# Substitutions in a minibinder against a DNA alkylation repair enzyme

The target was a DNA alkylation repair enzyme from Rhodobacterales, or possibly one domain of it: MTLDEALADLRARIEPGRAEGAAAYHKVEREYLGVTNPAINEITTGWRRTLTVDERVTLADALWQTDIYEARLAAAKLLTQARIKGDAPVWALIVSWVPDFDSWAIADHVCMAGQKRLVADPTRVDTVEGWTTSDHMWTRRAALVITLPWTKQNHPKPEDLAIRDRVLGWAASYVDDREWFIQKAVAWWLRDLSKHDPDRTRAFLAAHGDRMKAFARKEAGKYLA

The starting binder had 63 residues: DDDDFYDFDDFLWHHFSMFRYNYGDGEDLSPEEMISLFKLIYGDFSPEQTKELLKLYYEYFDD

The target site was largely helical. It combined aromatic residues (Tyr25, Trp104, Trp180, Phe181 and Trp188) with many basic ones, including Arg18, Lys27, Lys184, Arg191 and Lys218. All structures and outcomes here were computed, and no measured affinity supports them.

Each variant was made from the current lead, the best design up to that point, and compared with it. The first lead was the starting binder, which could not be placed on the target with confidence.

## Aspartate 9 to valine and aspartate 10 to tyrosine

Changing aspartate 9 to valine and aspartate 10 to tyrosine made predicted binding weaker. Both substitutions removed negative charge from the binder's first helix, which may have been unhelpful against so basic a site. Neither design had a reliable pose, so no particular contact could be blamed.

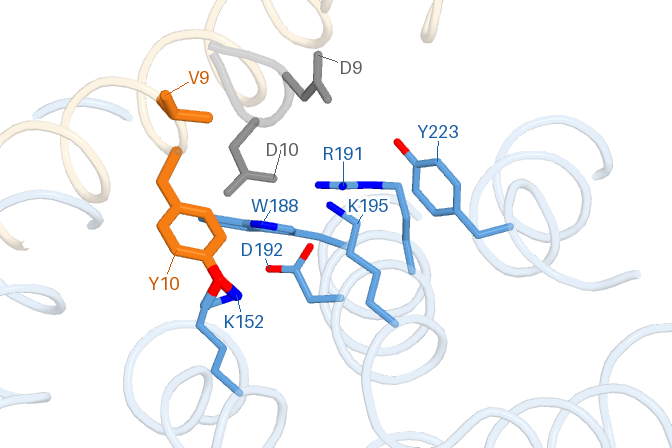
Binder substitutions aspartate 9 to valine and aspartate 10 to tyrosine near target Arg191, Lys195 and Tyr223, with old side chains gray, new ones orange and target residues blue. In every panel, a dashed line is a polar contact in that particular model; the description keeps to bonds found in a majority of the models.

## Methionine 18 to proline and isoleucine 41 to leucine

With methionine 18 changed to proline and isoleucine 41 to leucine, computed binding went down. Proline lacks a backbone amide hydrogen and could have disrupted the first helix, whereas leucine was a mild change in the second. The pose remained uncertain, and the two effects could not be separated.

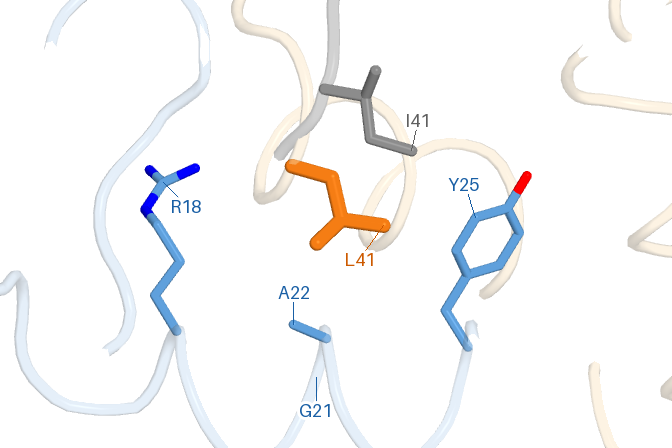
Isoleucine 41 to leucine near target Arg18, Ala22 and Tyr25, with the old binder overlaid on the new pose.

## Lysine 39 to tryptophan and leucine 40 to histidine

The variant changing lysine 39 to tryptophan and leucine 40 to histidine came out about level in the prediction. Two new rings in the second helix still gave no dependable placement to interpret. The starting binder remained the lead.

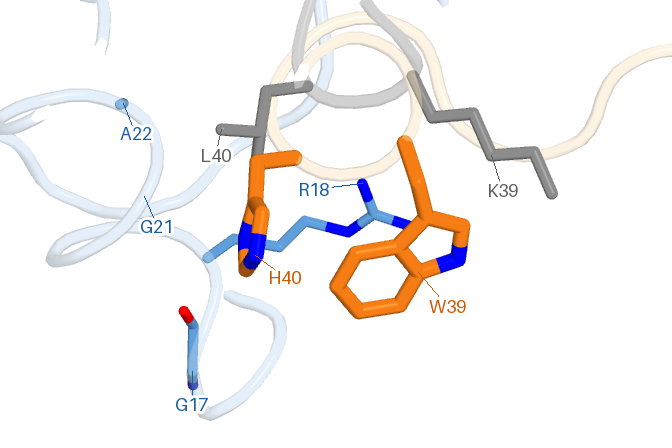
Lysine 39 to tryptophan and leucine 40 to histidine near target Arg18, Gly21 and Ala22, with the old binder overlaid on the new pose.

## Phenylalanine 5 to tyrosine and tyrosine 23 to arginine

Substituting phenylalanine 5 to tyrosine and tyrosine 23 to arginine was predicted to improve binding. A confident pose appeared, in which Tyr5, in the binder's opening loop, lay against target Asp108 and Met112 and hydrogen bonded to Asp108. Arg23, in the first helix, made no lasting contact.

The added hydroxyl offered a tempting explanation, but removing Tyr23 might also have helped the binder settle. Both substitutions were carried forward in the new lead.

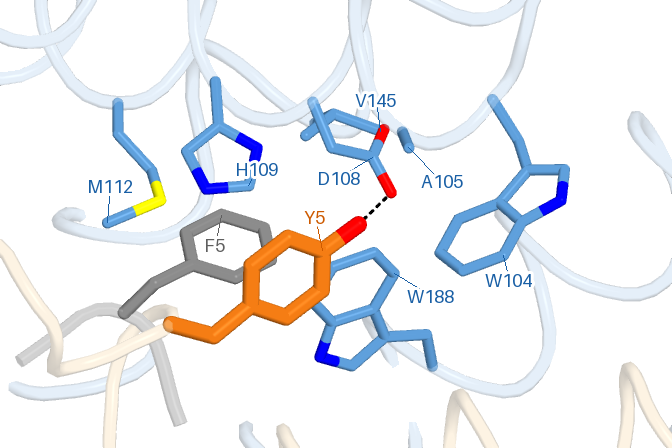
Phenylalanine 5 to tyrosine beside target Asp108, Met112 and Trp188.

## Tyrosine 21 to histidine

Changing tyrosine 21 to histidine left computed binding essentially unchanged. In the first helix, Tyr21 had rested against target Trp180 and Phe181. The smaller histidine ring reached only Trp180, apparently enough for this aromatic patch. The lead kept its tyrosine.

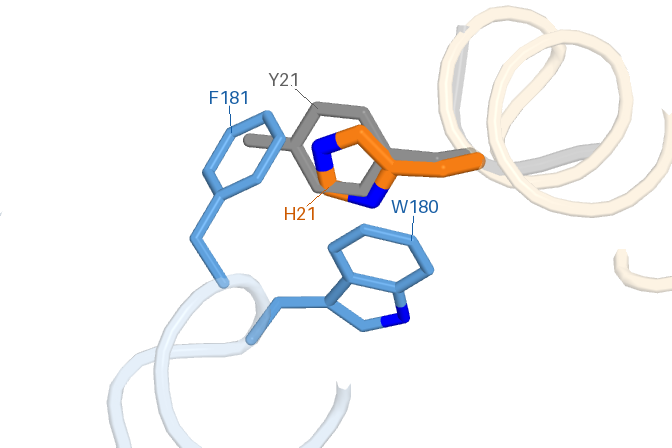
Tyrosine 21 to histidine beside target Trp180 and Phe181.

## Tyrosine 5 to leucine and glutamate 59 to alanine

Predicted binding held steady when tyrosine 5 went to leucine and glutamate 59 to alanine. Leu5 still packed against target Asp108 and Met112 but could not form the hydrogen bond, suggesting that this bond was dispensable. Position 59, in the third helix, had no stable contact in either form. Elsewhere, binder Ser17 lost its packing with target Lys184. Neither substitution was retained.

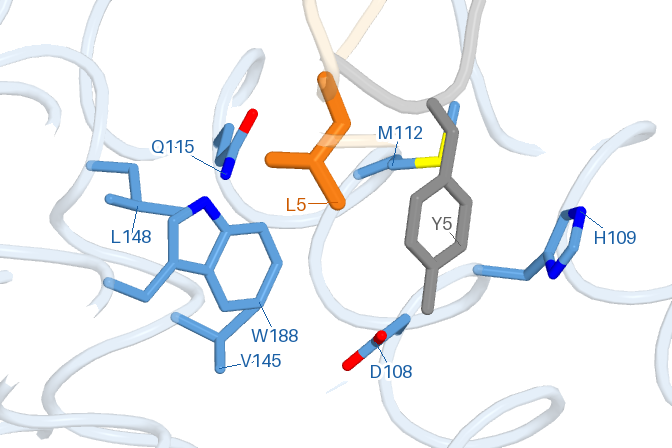
Tyrosine 5 to leucine beside target Asp108, Met112 and Trp188.

## Aspartate 1 to methionine and lysine 39 to arginine

Changing aspartate 1 to methionine and lysine 39 to arginine made little difference to the prediction. The terminal Asp1 had only grazed target Asn41, so there was little to lose. Position 39 bonded to target Arg18 through its backbone, which arginine did as readily as lysine. The current lead stood.

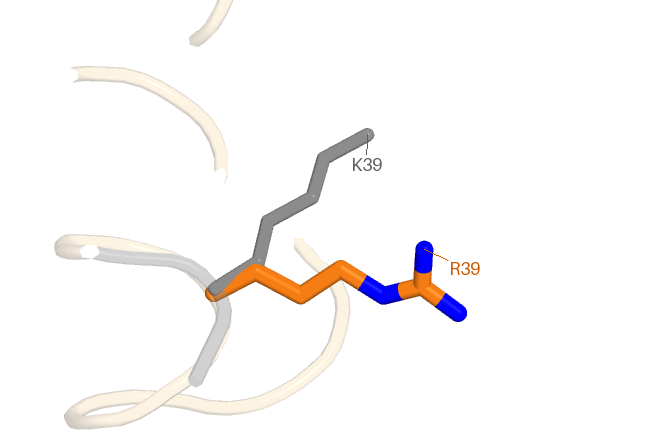
Lysine 39 to arginine, with no target residue near enough to be drawn.

## Histidine 14 to asparagine and phenylalanine 19 to tyrosine

The variant with histidine 14 to asparagine and phenylalanine 19 to tyrosine was predicted to bind worse, and its pose became unreliable. In the lead's first helix, His14 had packed against target Trp188, and Phe19 against target Tyr25. Asparagine removed a ring from one contact, while tyrosine added a polar group to the other. Either could have unsettled the interface.

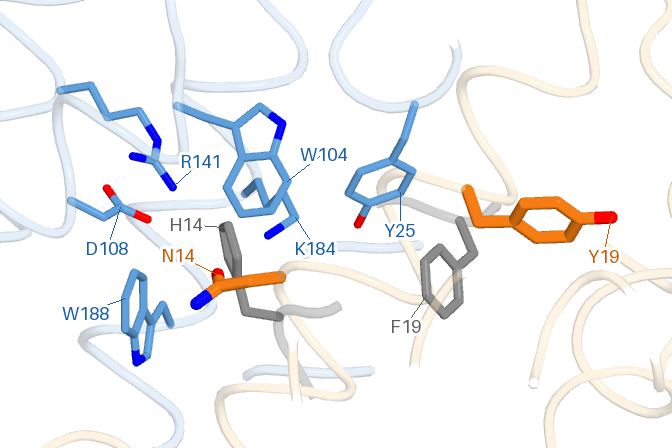
Histidine 14 to asparagine and phenylalanine 19 to tyrosine near target Tyr25, Trp104, Lys184 and Trp188.

## Tyrosine 6 to asparagine and tyrosine 42 to histidine

Computed binding went down with tyrosine 6 to asparagine and tyrosine 42 to histidine. Binder Tyr6 had covered target Met112 and Trp188 from the opening loop, and Tyr42 had met target Asn37 from the second helix. The variant had no trustworthy pose. Smaller, polar replacements plausibly covered these surfaces less well, although neither was tested alone.

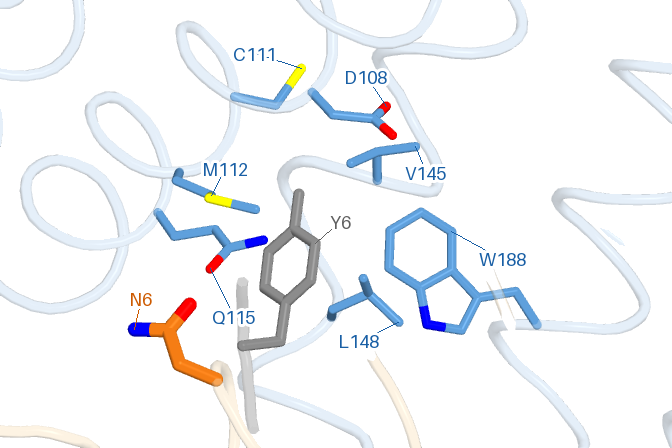
Tyrosine 6 to asparagine beside target Met112, Gln115 and Trp188.

## Tyrosine 21 to histidine and asparagine 22 to glutamine

Combining tyrosine 21 to histidine with asparagine 22 to glutamine made predicted binding far stronger. His21 packed against both target Trp180 and Phe181, as tyrosine had. Asn22 had hydrogen bonded to the backbone of target Tyr25. Gln22, longer by one methylene, bonded to the backbones of both Tyr25 and His26 and also packed against Tyr25. It kept a backbone bond to target Lys27, though no longer packing against it.

The pose shifted too. Binder Asp4 now met target Met112, Asp10 hydrogen bonded to target Tyr223, and the His14 backbone bonded to target Lys184. In exchange, binder Tyr5 left Met112, Tyr6 left Trp188, and Asp9 lost a salt bridge with target Arg191.

Because His21 alone had been neutral, the extra reach of Gln22 was the likelier cause, perhaps in cooperation with His21. This variant became the current lead.

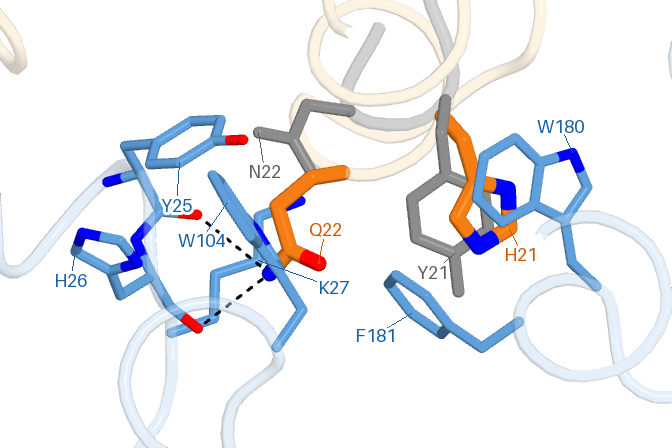
Tyrosine 21 to histidine and asparagine 22 to glutamine with target Tyr25, His26, Lys27, Trp180 and Phe181.

## Histidine 14 to tyrosine and lysine 39 to aspartate

With histidine 14 to tyrosine and lysine 39 to aspartate, the design came out far behind in the prediction. His14 had packed among target Lys184, Trp188 and Arg191, hydrogen bonding to Arg191 and, through its backbone, to Lys184. Tyr14 kept Trp188 but otherwise met target Trp104 and Asp108, hydrogen bonding to the latter.

The binder moved, forming new contacts through Asp9 and Trp13 while losing others through Asp4, Asp10 and Met18. Asp39 preserved the backbone bond to target Arg18. This suggested that the larger ring fitted poorly at position 14, although the charge reversal at 39 could have contributed.

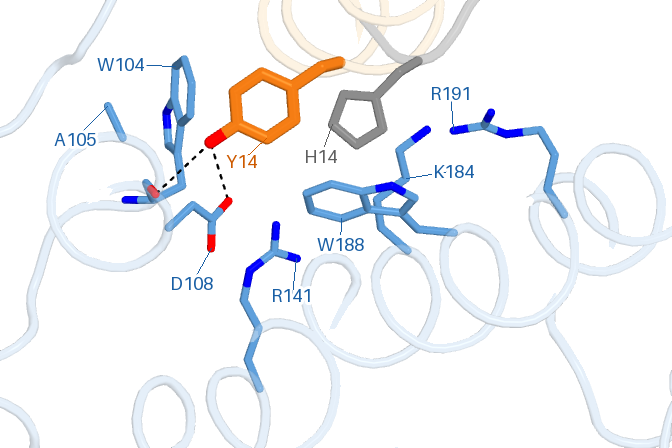
Histidine 14 to tyrosine among target Trp104, Asp108, Lys184, Trp188 and Arg191.

## Leucine 37 to phenylalanine

The single substitution leucine 37 to phenylalanine was predicted to impair binding. Leu37, in the second helix, had packed against target Tyr25, whereas Phe37 found no steady partner. Binder Asp4 also lost target Met112, while Tyr6 gained it and Asp63 met target Lys218. The rigid ring probably could not fit where the smaller leucine had.

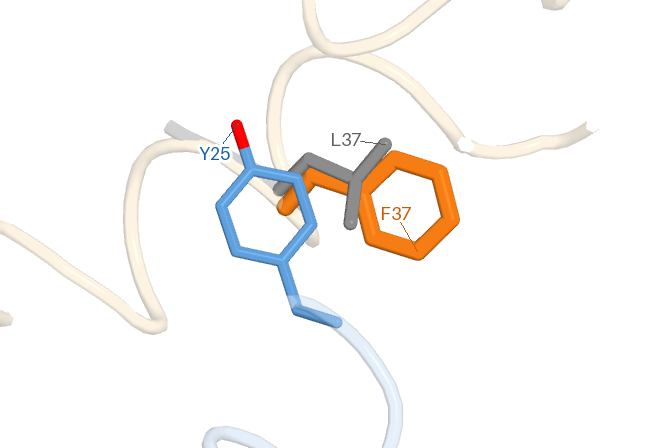
Leucine 37 to phenylalanine near target Tyr25.

## Tyrosine 5 to leucine and leucine 40 to alanine

Predicted binding was much weaker after changing tyrosine 5 to leucine and leucine 40 to alanine. Tyr5 had only brushed target Trp188 and Arg191 in this lead, and Leu5 packed against Asp108, Met112 and Trp188. Ala40 kept the backbone bond to target Arg18 but lost leucine's packing against Gly21 and Ala22. The pose shifted, with binder Asp10 leaving target Tyr223 and Trp13 leaving target Lys222.

Glycine and alanine offer little side chain, so a partner needs bulk to reach them. That made Ala40 the stronger suspect, especially as Leu5 had been tolerated earlier, albeit in a different pose.

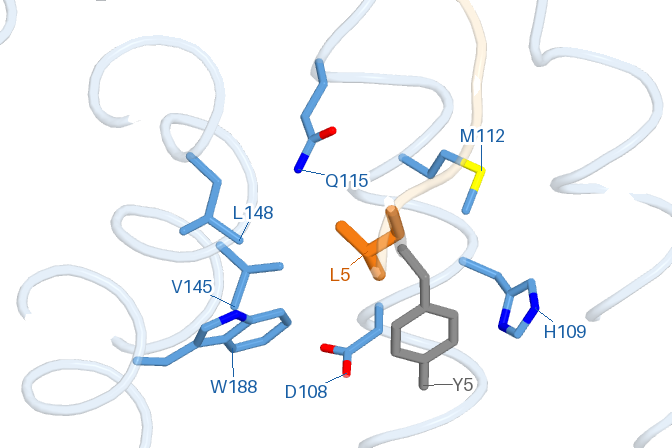
Tyrosine 5 to leucine near target Asp108, Met112 and Trp188, with the old binder overlaid on the new pose.

## Aspartate 4 to leucine and histidine 14 to valine

The variant carrying aspartate 4 to leucine and histidine 14 to valine was predicted to bind worse. Leu4, in the opening loop, met target His109 and Met112 but gave up aspartate's packing with Trp188 and hydrogen bond to Gln115. Val14 packed against target Trp104 and Trp188 and kept the backbone bond to Lys184, but lost the bond to Arg191.

In the shifted pose, binder Asp9 gained salt bridges with target Arg191 and Lys195, while Asp10, Trp13 and Met18 lost contacts. Both substitutions had removed side-chain hydrogen bonds, for which nonpolar packing apparently did not compensate.

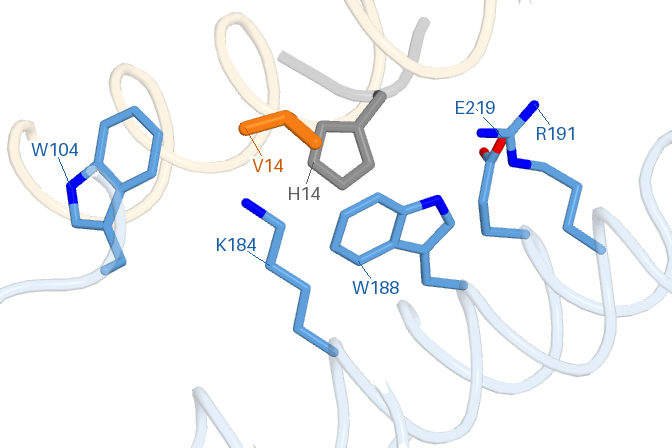
Histidine 14 to valine among target Trp104, Lys184, Trp188 and Arg191.

## Arginine 23 to alanine

Changing arginine 23 to alanine sent computed binding up. Arg23 had contacted target Lys27 only through a backbone hydrogen bond. Ala23 instead packed against target Tyr25, and binder Asp25, in the following loop, gained a salt bridge with Lys27. Removing a long, positive side chain near that lysine probably eased crowding or repulsion. The substitution was kept.

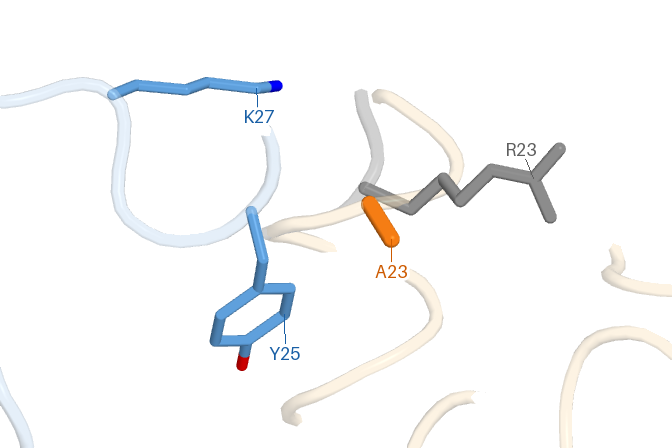
Arginine 23 to alanine beside target Tyr25 and Lys27.

## The resulting design and what the target favored

The Ala23 variant was the best overall and came out far ahead of the start in the prediction, with a confidently modelled interface. It carried Tyr5, His21, Gln22 and Ala23.

Its sequence was: DDDDYYDFDDFLWHHFSMFRHQAGDGEDLSPEEMISLFKLIYGDFSPEQTKELLKLYYEYFDD

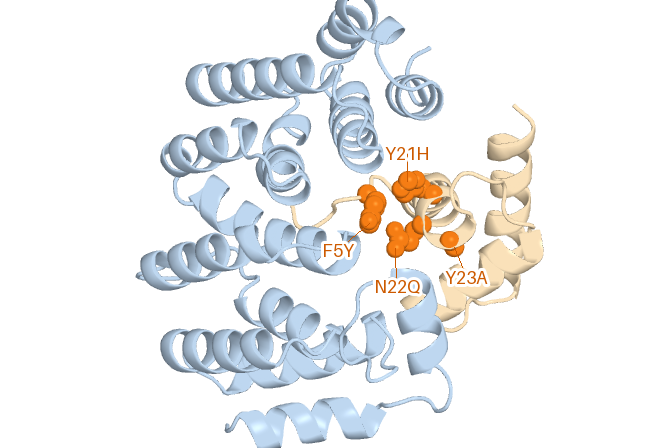
The whole final complex, with the target pale blue, the binder pale orange and side chains differing from the start as orange spheres.

The predictions favored close packing around target Tyr25, supplied by binder Phe19, Gln22, Ala23, Leu37 and Ile41. The clearest preferences were for an amide at 22 long enough to reach the backbone of target Tyr25 and His26, a small uncharged residue at 23, and leucine over phenylalanine at 37. Leucine also appeared to suit position 40, over target Gly21 and Ala22.

Along the first helix, binder Met18 covered target Trp104, Trp180 and Phe181, and position 21 accepted either tyrosine or histidine. His14 provided a compact, hydrogen-bonding ring among target Lys184, Trp188 and Arg191. Every variant replacing it fell behind, though each carried a second substitution. Acidic residues completed the modelled interface, with binder Asp2, Asp10, Asp25 and Asp63 pairing with target Lys116, Arg191, Lys27 and Lys218, respectively.

The predictions argued against a long, positive side chain at 23 and a bulky ring at 37. Less directly, they discouraged proline at 18, shrinking Tyr6 or Leu40, and trading the hydrogen bonds of Asp4 and His14 for nonpolar contact.